# Replacements in a minibinder against an Xre-like antitoxin

The surface covered by this 94-residue minibinder was mostly helical, with exposed hydrophobic side chains alongside charged and polar ones. It belonged to an antitoxin Xre-like helix-turn-helix domain-containing protein from Gammaproteobacteria.

Target: MSANFEQLLQPHSTEPGSLLPVIFNIFSLWRLTGQQQMTLLGLSNEKTLYNWKNQPEKAKLTRDCLERASYILGIHRALQILFPDEAQSDQWVHVVNDNPLFDGSAPVDKMLGGLVVDLAVVREHLDSQLS

Starting binder: LKEFLKKYIKEARAGEIGPLDLAEDILSIVAATDDVEAIRELLDIIYSIADEELSREEKEEFKRKFSEVDKNDVKKQKKVIREFLHKVVKKMRQ

This is the structural model for those sequences.
């Protein structure tokens, strides 16, 4: 886990929207639909997602959304370390995984559970494999 | 440069980021950003920090490979940088 990178996402330390372009690039690498992106960020309004993509500097993120963004960055960072192969790294969330955490499904299905803890447990699982 | 990357680059240049964390952070940033000039500034910083982990020949090999990539082929540039950074990370974690 990158303490410095993720610390920039903590409440009160983050300028609005400064990390959103990075988050949206990660969503593109994972080939997520707009609805899936909203679920991961805890957004209910499609227009909010659209506005954040077009004018990220004007976005105001709730504490909930900042926590979700931090877990998303941590998941992506761990995958980049674990998988030198770019395709394998980007596909990991879609490959059915036999670890009991994923209950016979792909990791992305767990991440899409809708709760912050759904992201947190996936991040913790990946971090445990870094060493 | 995006304001996030400017802040990160500033902290990296000030030596506030340990070399393993730096290599791993840059690996993630390279995969997740379109700002090639910022990425190159980060990579320049990591050269000086990774000097004890890689031989001069390995660093020159990377520079040669990177210089041969079409400057308009951002995808290939990222791939070459990732291969280099994975080599650095692998040595540091051993």
């Amino acid at each position: 886990m990158s303490a410095n990178f993720e610390q920039l996402l903590q409440p009160h330390s983050t300028e609005p929207g400064s990390l959103l372009p990075v988050i949206f690039n990660i969503f593109s690498l994972w080939r997520l639909t707009g609805q899936q992106q909203m679920t991961l960020l805890g957004l209910s309004n499609e227009k909010t997602l659209y506005n954040w993509k077009n004018q990220p500097e004007k976005a105001k993120l709730t504490r909930d959304c900042l926590e979700r963004a931090s877990y998303i960055l941590g998941i992506h960072r761990a995958l980049q370390i674990l998988f030198p192969d770019e395709a394998q790294s980007d596909q990991w969330v879609h490959v059915v995984n036999d670890n009991p955490l994923f209950d016979g499904s792909a990791p992305v299905d767990k991440m899409l559970g809708g709760l912050v803890v759904d992201l947190a447990v996936v991040r913790e699982h990946l971090d445990s494999q870094l060493s | 440069l995006k304001e996030f990357l400017k802040k990160y680059i500033k902290e990296a240049r000030a030596g506030e980021i340990g070399p393993l964390d730096l290599a791993e952070d840059i690996l993630s940033i390279v995969a997740a950003t379109d700002d090639v000039e910022a990425i190159r500034e980060l990579l320049d910083i990591i050269y000086s920090i990774a000097d004890e982990e890689l031989s001069r020949e390995e660093k020159e090999e990377f520079k040669r490979k990177f210089s041969e990539v079409d400057k308009n082929d951002v995808k290939k540039q990222k791939k070459v940088i990732r291969e280099f950074l994975h080599k650095v990370v692998k040595k540091m974690r051993q």

All structures and effects on binding were computed rather than measured. Each mutant was made from, and compared with, the best design so far, called the parent sequence. Residues are the binder's unless marked as the target's.

## F4Y, R82M and R93F

Applied to this binder, F4Y, R82M and R93F were predicted to be highly detrimental to binding. Phe4 had rested against target Phe5, Leu8 and Leu19, while both arginines had hydrogen-bonded to target backbone. The mutant could not be placed reliably, leaving its contacts unknown.

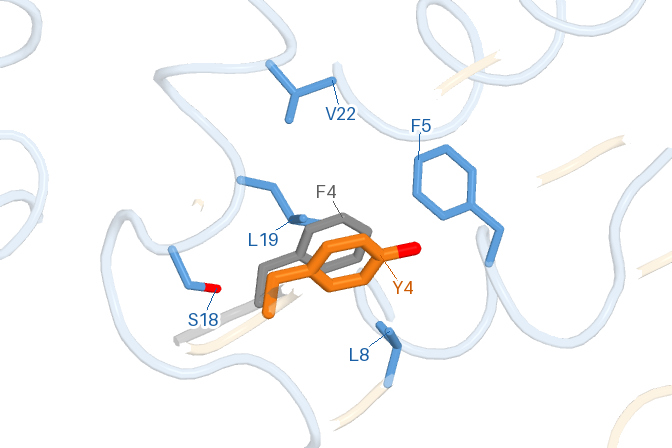
F4Y overlaid on the parent's pose near target Phe5, Leu8 and Leu19, with the old side chain gray, the new orange and the target blue. Throughout, dashed lines are the polar contacts of just the one model drawn; a bond that most other predictions lack is treated as absent in the text.

## R82Y and H86I

If tested, R82Y with H86I was expected to finish far behind the parent sequence. Tyr82 kept a hydrogen bond to target Gln80, but Arg82's bonds to the backbone of target Phe83 and Pro84 vanished, as did His86's to that of target Gln80. Packing apparently could not substitute for them.

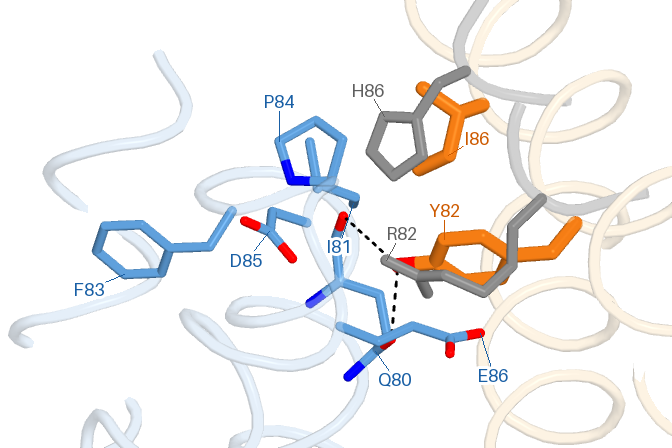
R82Y and H86I beside target Gln80, Phe83 and Pro84.

## D21E and E24K

With D21E and E24K, predicted engagement with the target was impaired. Glu21 preserved a salt bridge to target Arg77, but Lys24 replaced another with a like charge, probably repelling that arginine.

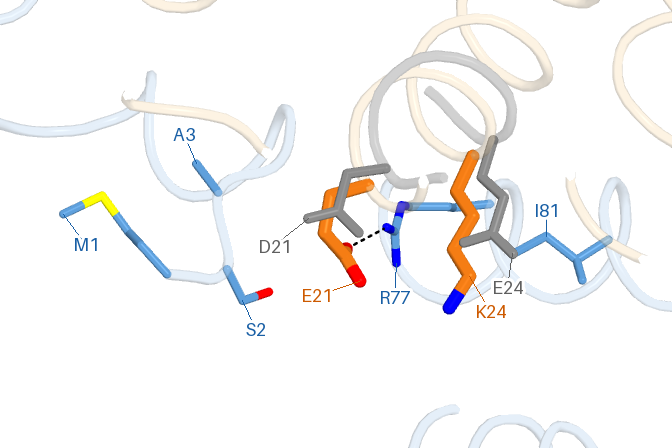
D21E and E24K near target Arg77 and Ile81.

## E16V, L27K and T33S

Compared with the parent sequence, E16V, L27K and T33S were predicted to reduce affinity. Position 16 lacked steady contact and position 33 stayed marginal. Lys27 traded packing against target Gln80 for a bond to its backbone. His86 lost its own bond there, suggesting competition, and Asp21 lost its salt bridge.

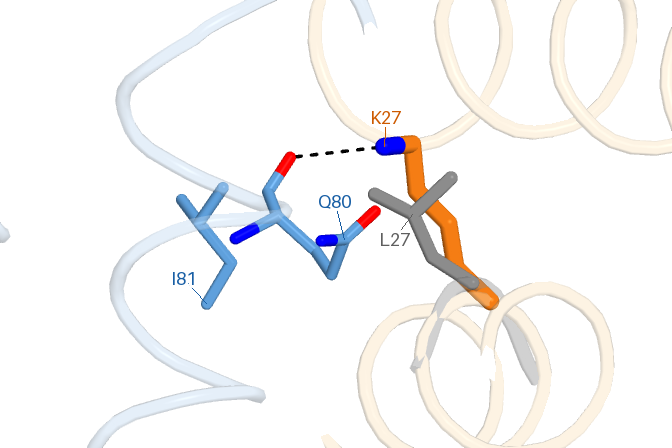
L27K beside target Gln80 and Ile81.

## I17L, D25H and I29M

The mutant I17L/D25H/I29M was classed, by prediction, as affinity-reducing. His25 touched target Phe5 and Arg77 without the aspartate's salt bridge. Leu17 reached target Ala3, Met29 shifted from target Phe5 to Val22, and Phe4 lost packing, so both charge pairing and fit may have suffered.

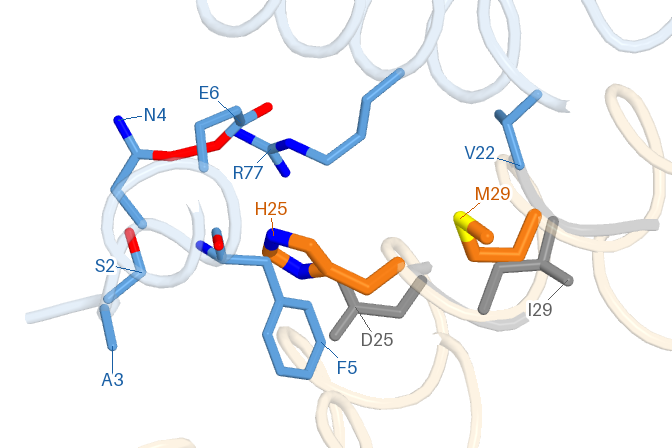
D25H and I29M with target Phe5, Val22 and Arg77.

## D25P and R82K

In this binder, D25P and R82K were predicted to harm binding severely, and no dependable pose emerged. Proline removed an acid facing target Arg77 and may have distorted helix 2. Lysine kept Arg82's charge but lacked its branched array of hydrogen-bond donors.

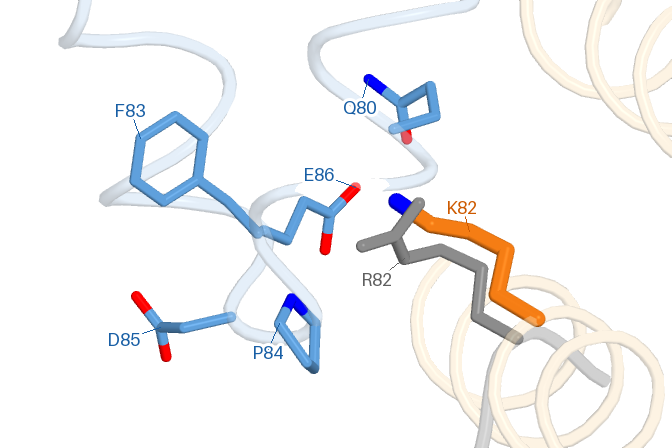
R82K overlaid on the parent's pose near target Gln80, Phe83 and Pro84.

## L1M and A31G

L1M with A31G was expected to come out ahead of the parent sequence, and both were carried forward. Unlike leucine, Met1 packed against target Val22. Gly31 largely gave up alanine's contact with target Gln80, while Leu27 reached target Ile81 and Lys78 formed a salt bridge with target Glu86. Losing the methyl may have let the helices settle differently.

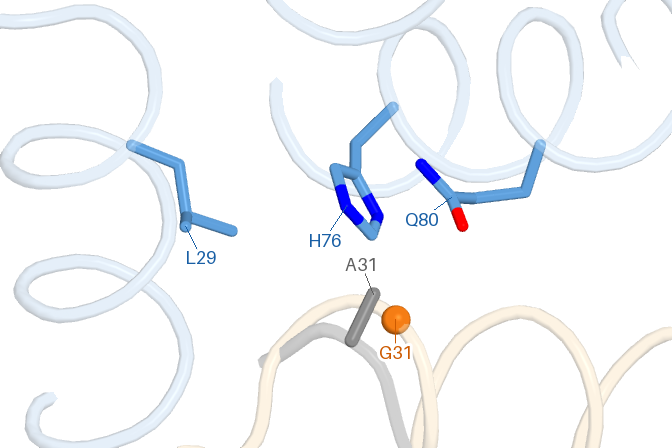
A31G near target Leu29, His76 and Gln80.

## F4S, E24G and H86S

On taking F4S, E24G and H86S, the binder was predicted to engage far more weakly. Ser4 exchanged broad hydrophobic packing for a hydrogen bond to target Ser18, Gly24 lost the salt bridge to target Arg77, and Ser86 retained only target Pro84. These small residues probably left the interface underfilled.

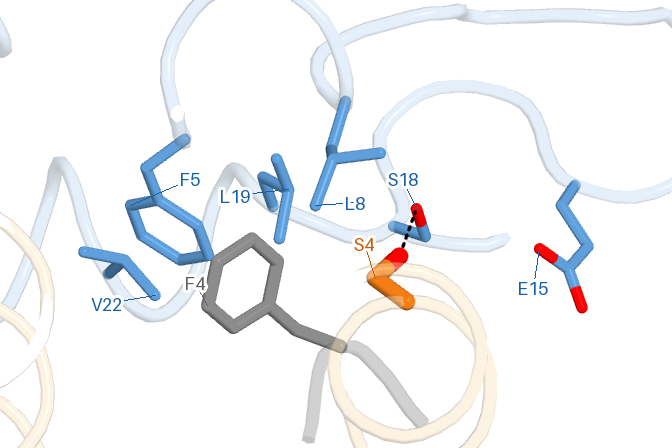
F4S among target Phe5, Leu8, Ser18 and Leu19.

## E11M and I29L

Relative to the parent sequence, E11M and I29L lowered predicted affinity. Met11 gained packing against target Asn4, Gln7 and Leu8, and Leu29 stayed against target Phe5. Lys78's salt bridge disappeared, which may have outweighed the added contact.

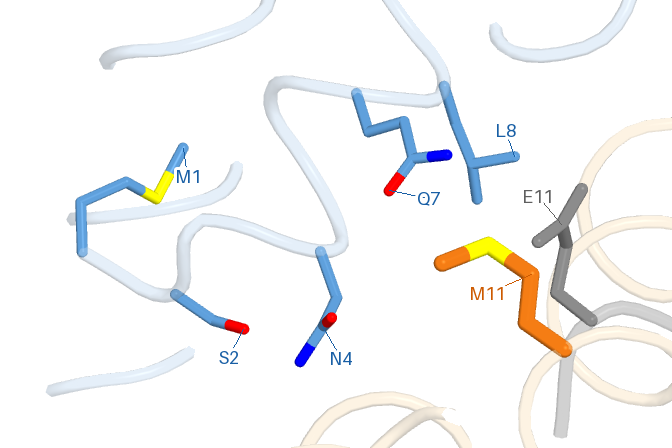
E11M beside target Asn4, Gln7 and Leu8.

## E41M and E52R

The mutant E41M/E52R was computed to be affinity-enhancing and became the parent sequence. Both positions lay in helix 3, with no steady target contact before or after, so the contacts did not explain the gain.

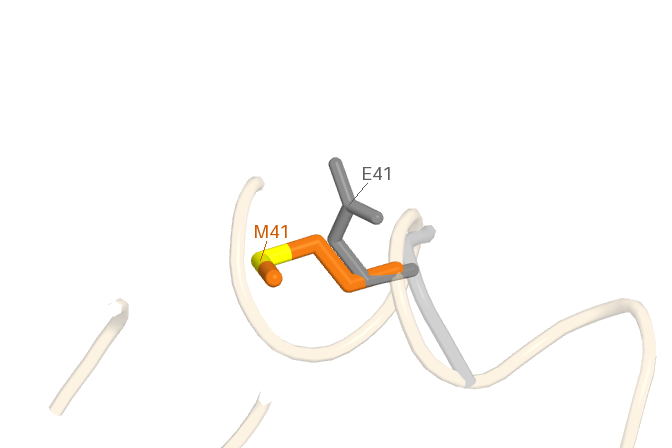
E41M, with no target residue close enough to draw.

## D25I and L27H

Applied together, D25I and L27H were predicted to be very damaging to binding. Asp25 had bonded to target Ser2 and Arg77, which isoleucine's side chain could not do, and Leu27 had covered target Gln80 and Ile81. Without a trustworthy pose, the cause remained uncertain.

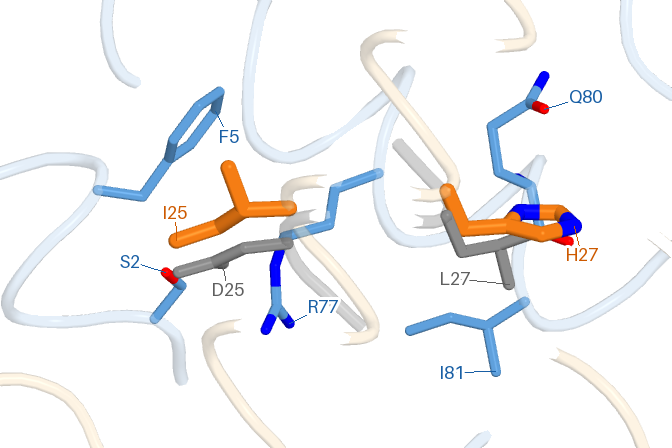
D25I and L27H overlaid on the parent's pose near target Arg77, Gln80 and Ile81.

## R82I and H86F

In a test, R82I with H86F was expected to trail the parent sequence badly. Ile82 lay against target Glu86, and Phe86 against target Phe83 and Pro84. Neither side chain could donate the earlier hydrogen bonds, probably leaving target carbonyls without partners.

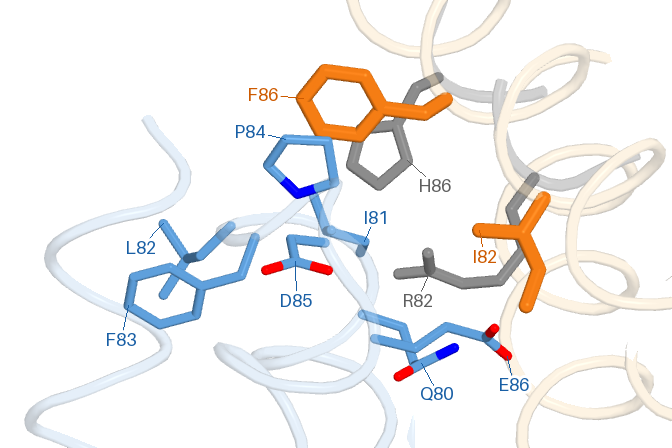
R82I and H86F near target Gln80, Phe83, Pro84 and Glu86.

## E24P and R82N

With E24P and R82N, modelled engagement was greatly impaired. Pro24 still touched target Ile81 but lost the salt bridge to target Arg77. Asn82 only grazed target Gln80, apparently too short to reach arginine's partners.

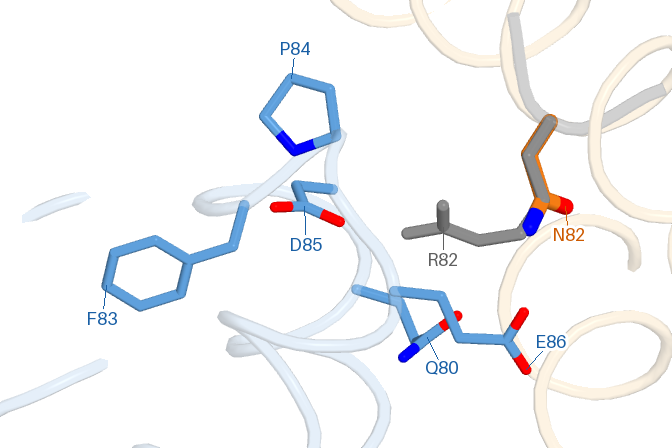
R82N near target Gln80, Phe83 and Pro84.

## K7G and D25A

Against the parent sequence, K7G and D25A were predicted to reduce affinity. Lys7 had contacted target Leu8 and Ser13, and Asp25 target Ser2, Phe5 and Arg77. Neither smaller replacement held a steady contact, which plausibly explained the decline.

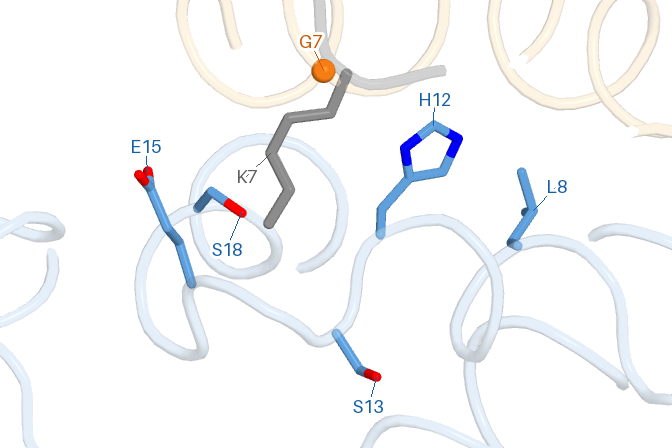
K7G near target Leu8 and Ser13.

## E24F and R82V

The mutant E24F/R82V was predicted to be strongly affinity-reducing. Hydrophobic side chains replaced both an acid paired with target Arg77 and the arginine bonded to the target's loop. No reliable pose showed what they did instead.

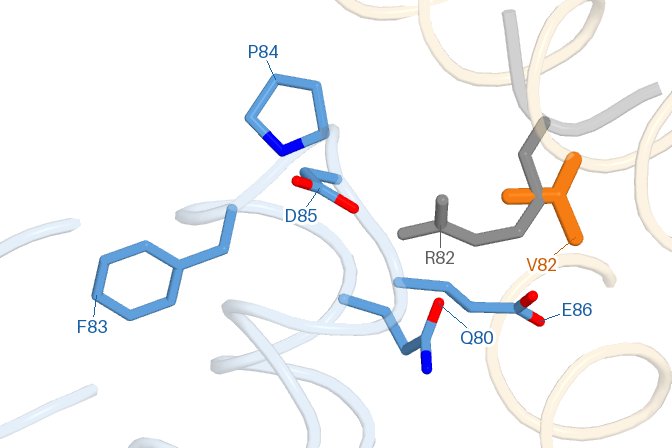
R82V overlaid on the parent's pose near target Gln80, Pro84 and Glu86.

## Y8R and I17V

For this binder, Y8R and I17V were predicted to be highly detrimental to binding. Tyr8 had covered target Phe5 and Leu8. Arg8 instead met target Asn4, from which the shorter Val17 mostly withdrew. A charged side chain probably suited that hydrophobic patch less than a ring did.

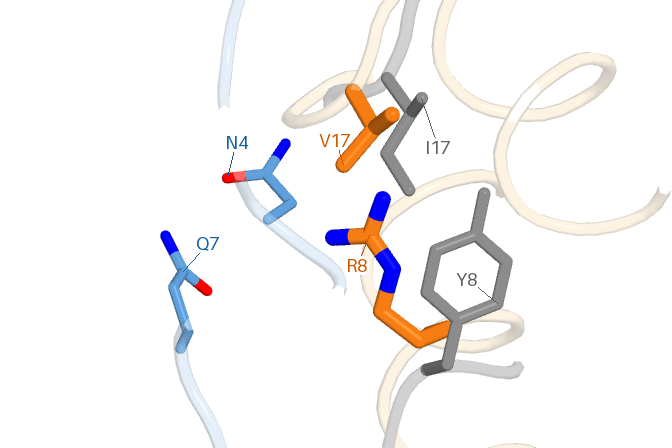
Y8R and I17V near target Asn4 and Gln7, with the old binder overlaid on the new pose.

## E11A and G31A

E11A with G31A was expected to fall behind the parent sequence. Position 11 stayed marginal, Ala31 regained packing against target Gln80, and Asp21 paired with target Arg77 again. These contacts did not explain the decline, and a preference for glycine could not be separated from the effect of E11A.

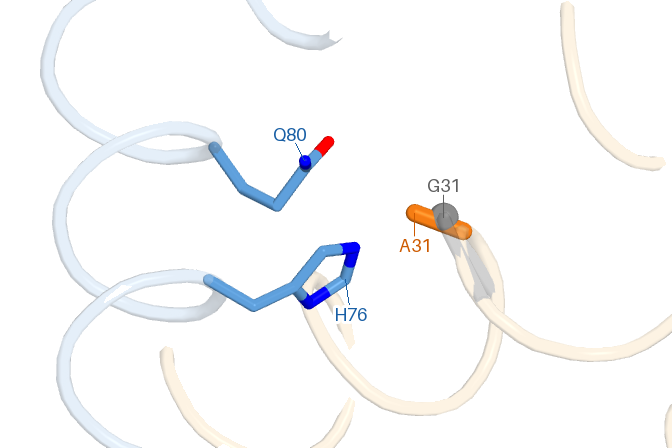
G31A beside target His76 and Gln80.

## R13K, I29L and T33A

With R13K, I29L and T33A, predicted engagement was enhanced, and all three were kept. Position 13 still lacked steady contact, Leu29 stayed against target Phe5, and Ala33, like threonine, only brushed target Asn25. Neighbouring Asp34 gained a hydrogen bond to that asparagine, perhaps through a loop adjustment, and Met1 reached target Pro21. I29L had also appeared in a losing mutant, so its contribution was unclear.

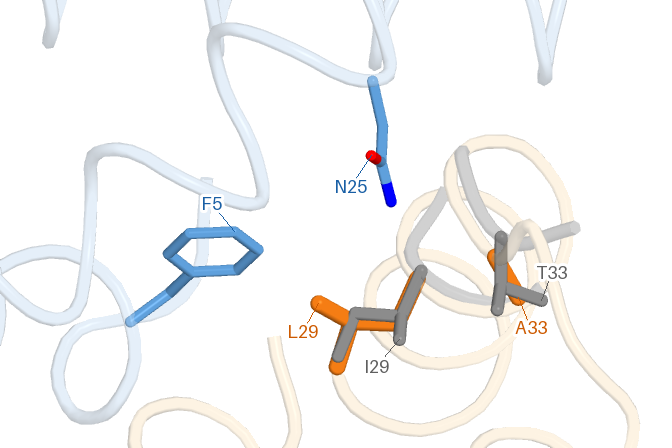
I29L and T33A with target Phe5 and Asn25.

## The resulting design

The best design carried L1M, R13K, I29L, A31G, T33A, E41M and E52R. It was predicted to bind far better than the starting binder, with a confidently modelled interface.

Final binder: MKEFLKKYIKEAKAGEIGPLDLAEDILSLVGAADDVEAIRMLLDIIYSIADRELSREEKEEFKRKFSEVDKNDVKKQKKVIREFLHKVVKKMRQ

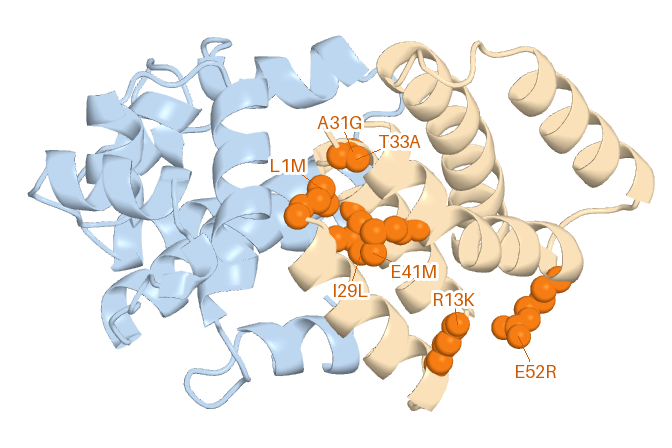
The final complex, with the target pale blue, the binder pale orange and the changed side chains as orange spheres.

## What this target wants from a binder

Because replacements always came in groups, preferences at single positions remained inferences. The predictions most consistently favored Arg82 and His86 in helix 5, as hydrogen-bond donors to the backbone of target Gln80, Phe83 and Pro84. Every mutant altering either fared far worse.

In helix 2, they favored acids at positions 24 and 25 facing target Arg77, and leucine at 27 against target Gln80 and Ile81. The hydrophobic patch around target Phe5, Leu8 and Val22 suited aromatic Phe4 and Tyr8, supported by Met1, Lys7 and an aliphatic residue at 29. Small residues at 31 and 33 accompanied gains, along with new polar contacts from Lys78 to target Glu86 and from Asp34 to target Asn25.

The predictions argued against a positive charge beside target Arg77, proline within helix 2, small or charged substitutes for the helix 1 aromatics, and hydrophobic replacements for the side chains bonded to the target's backbone.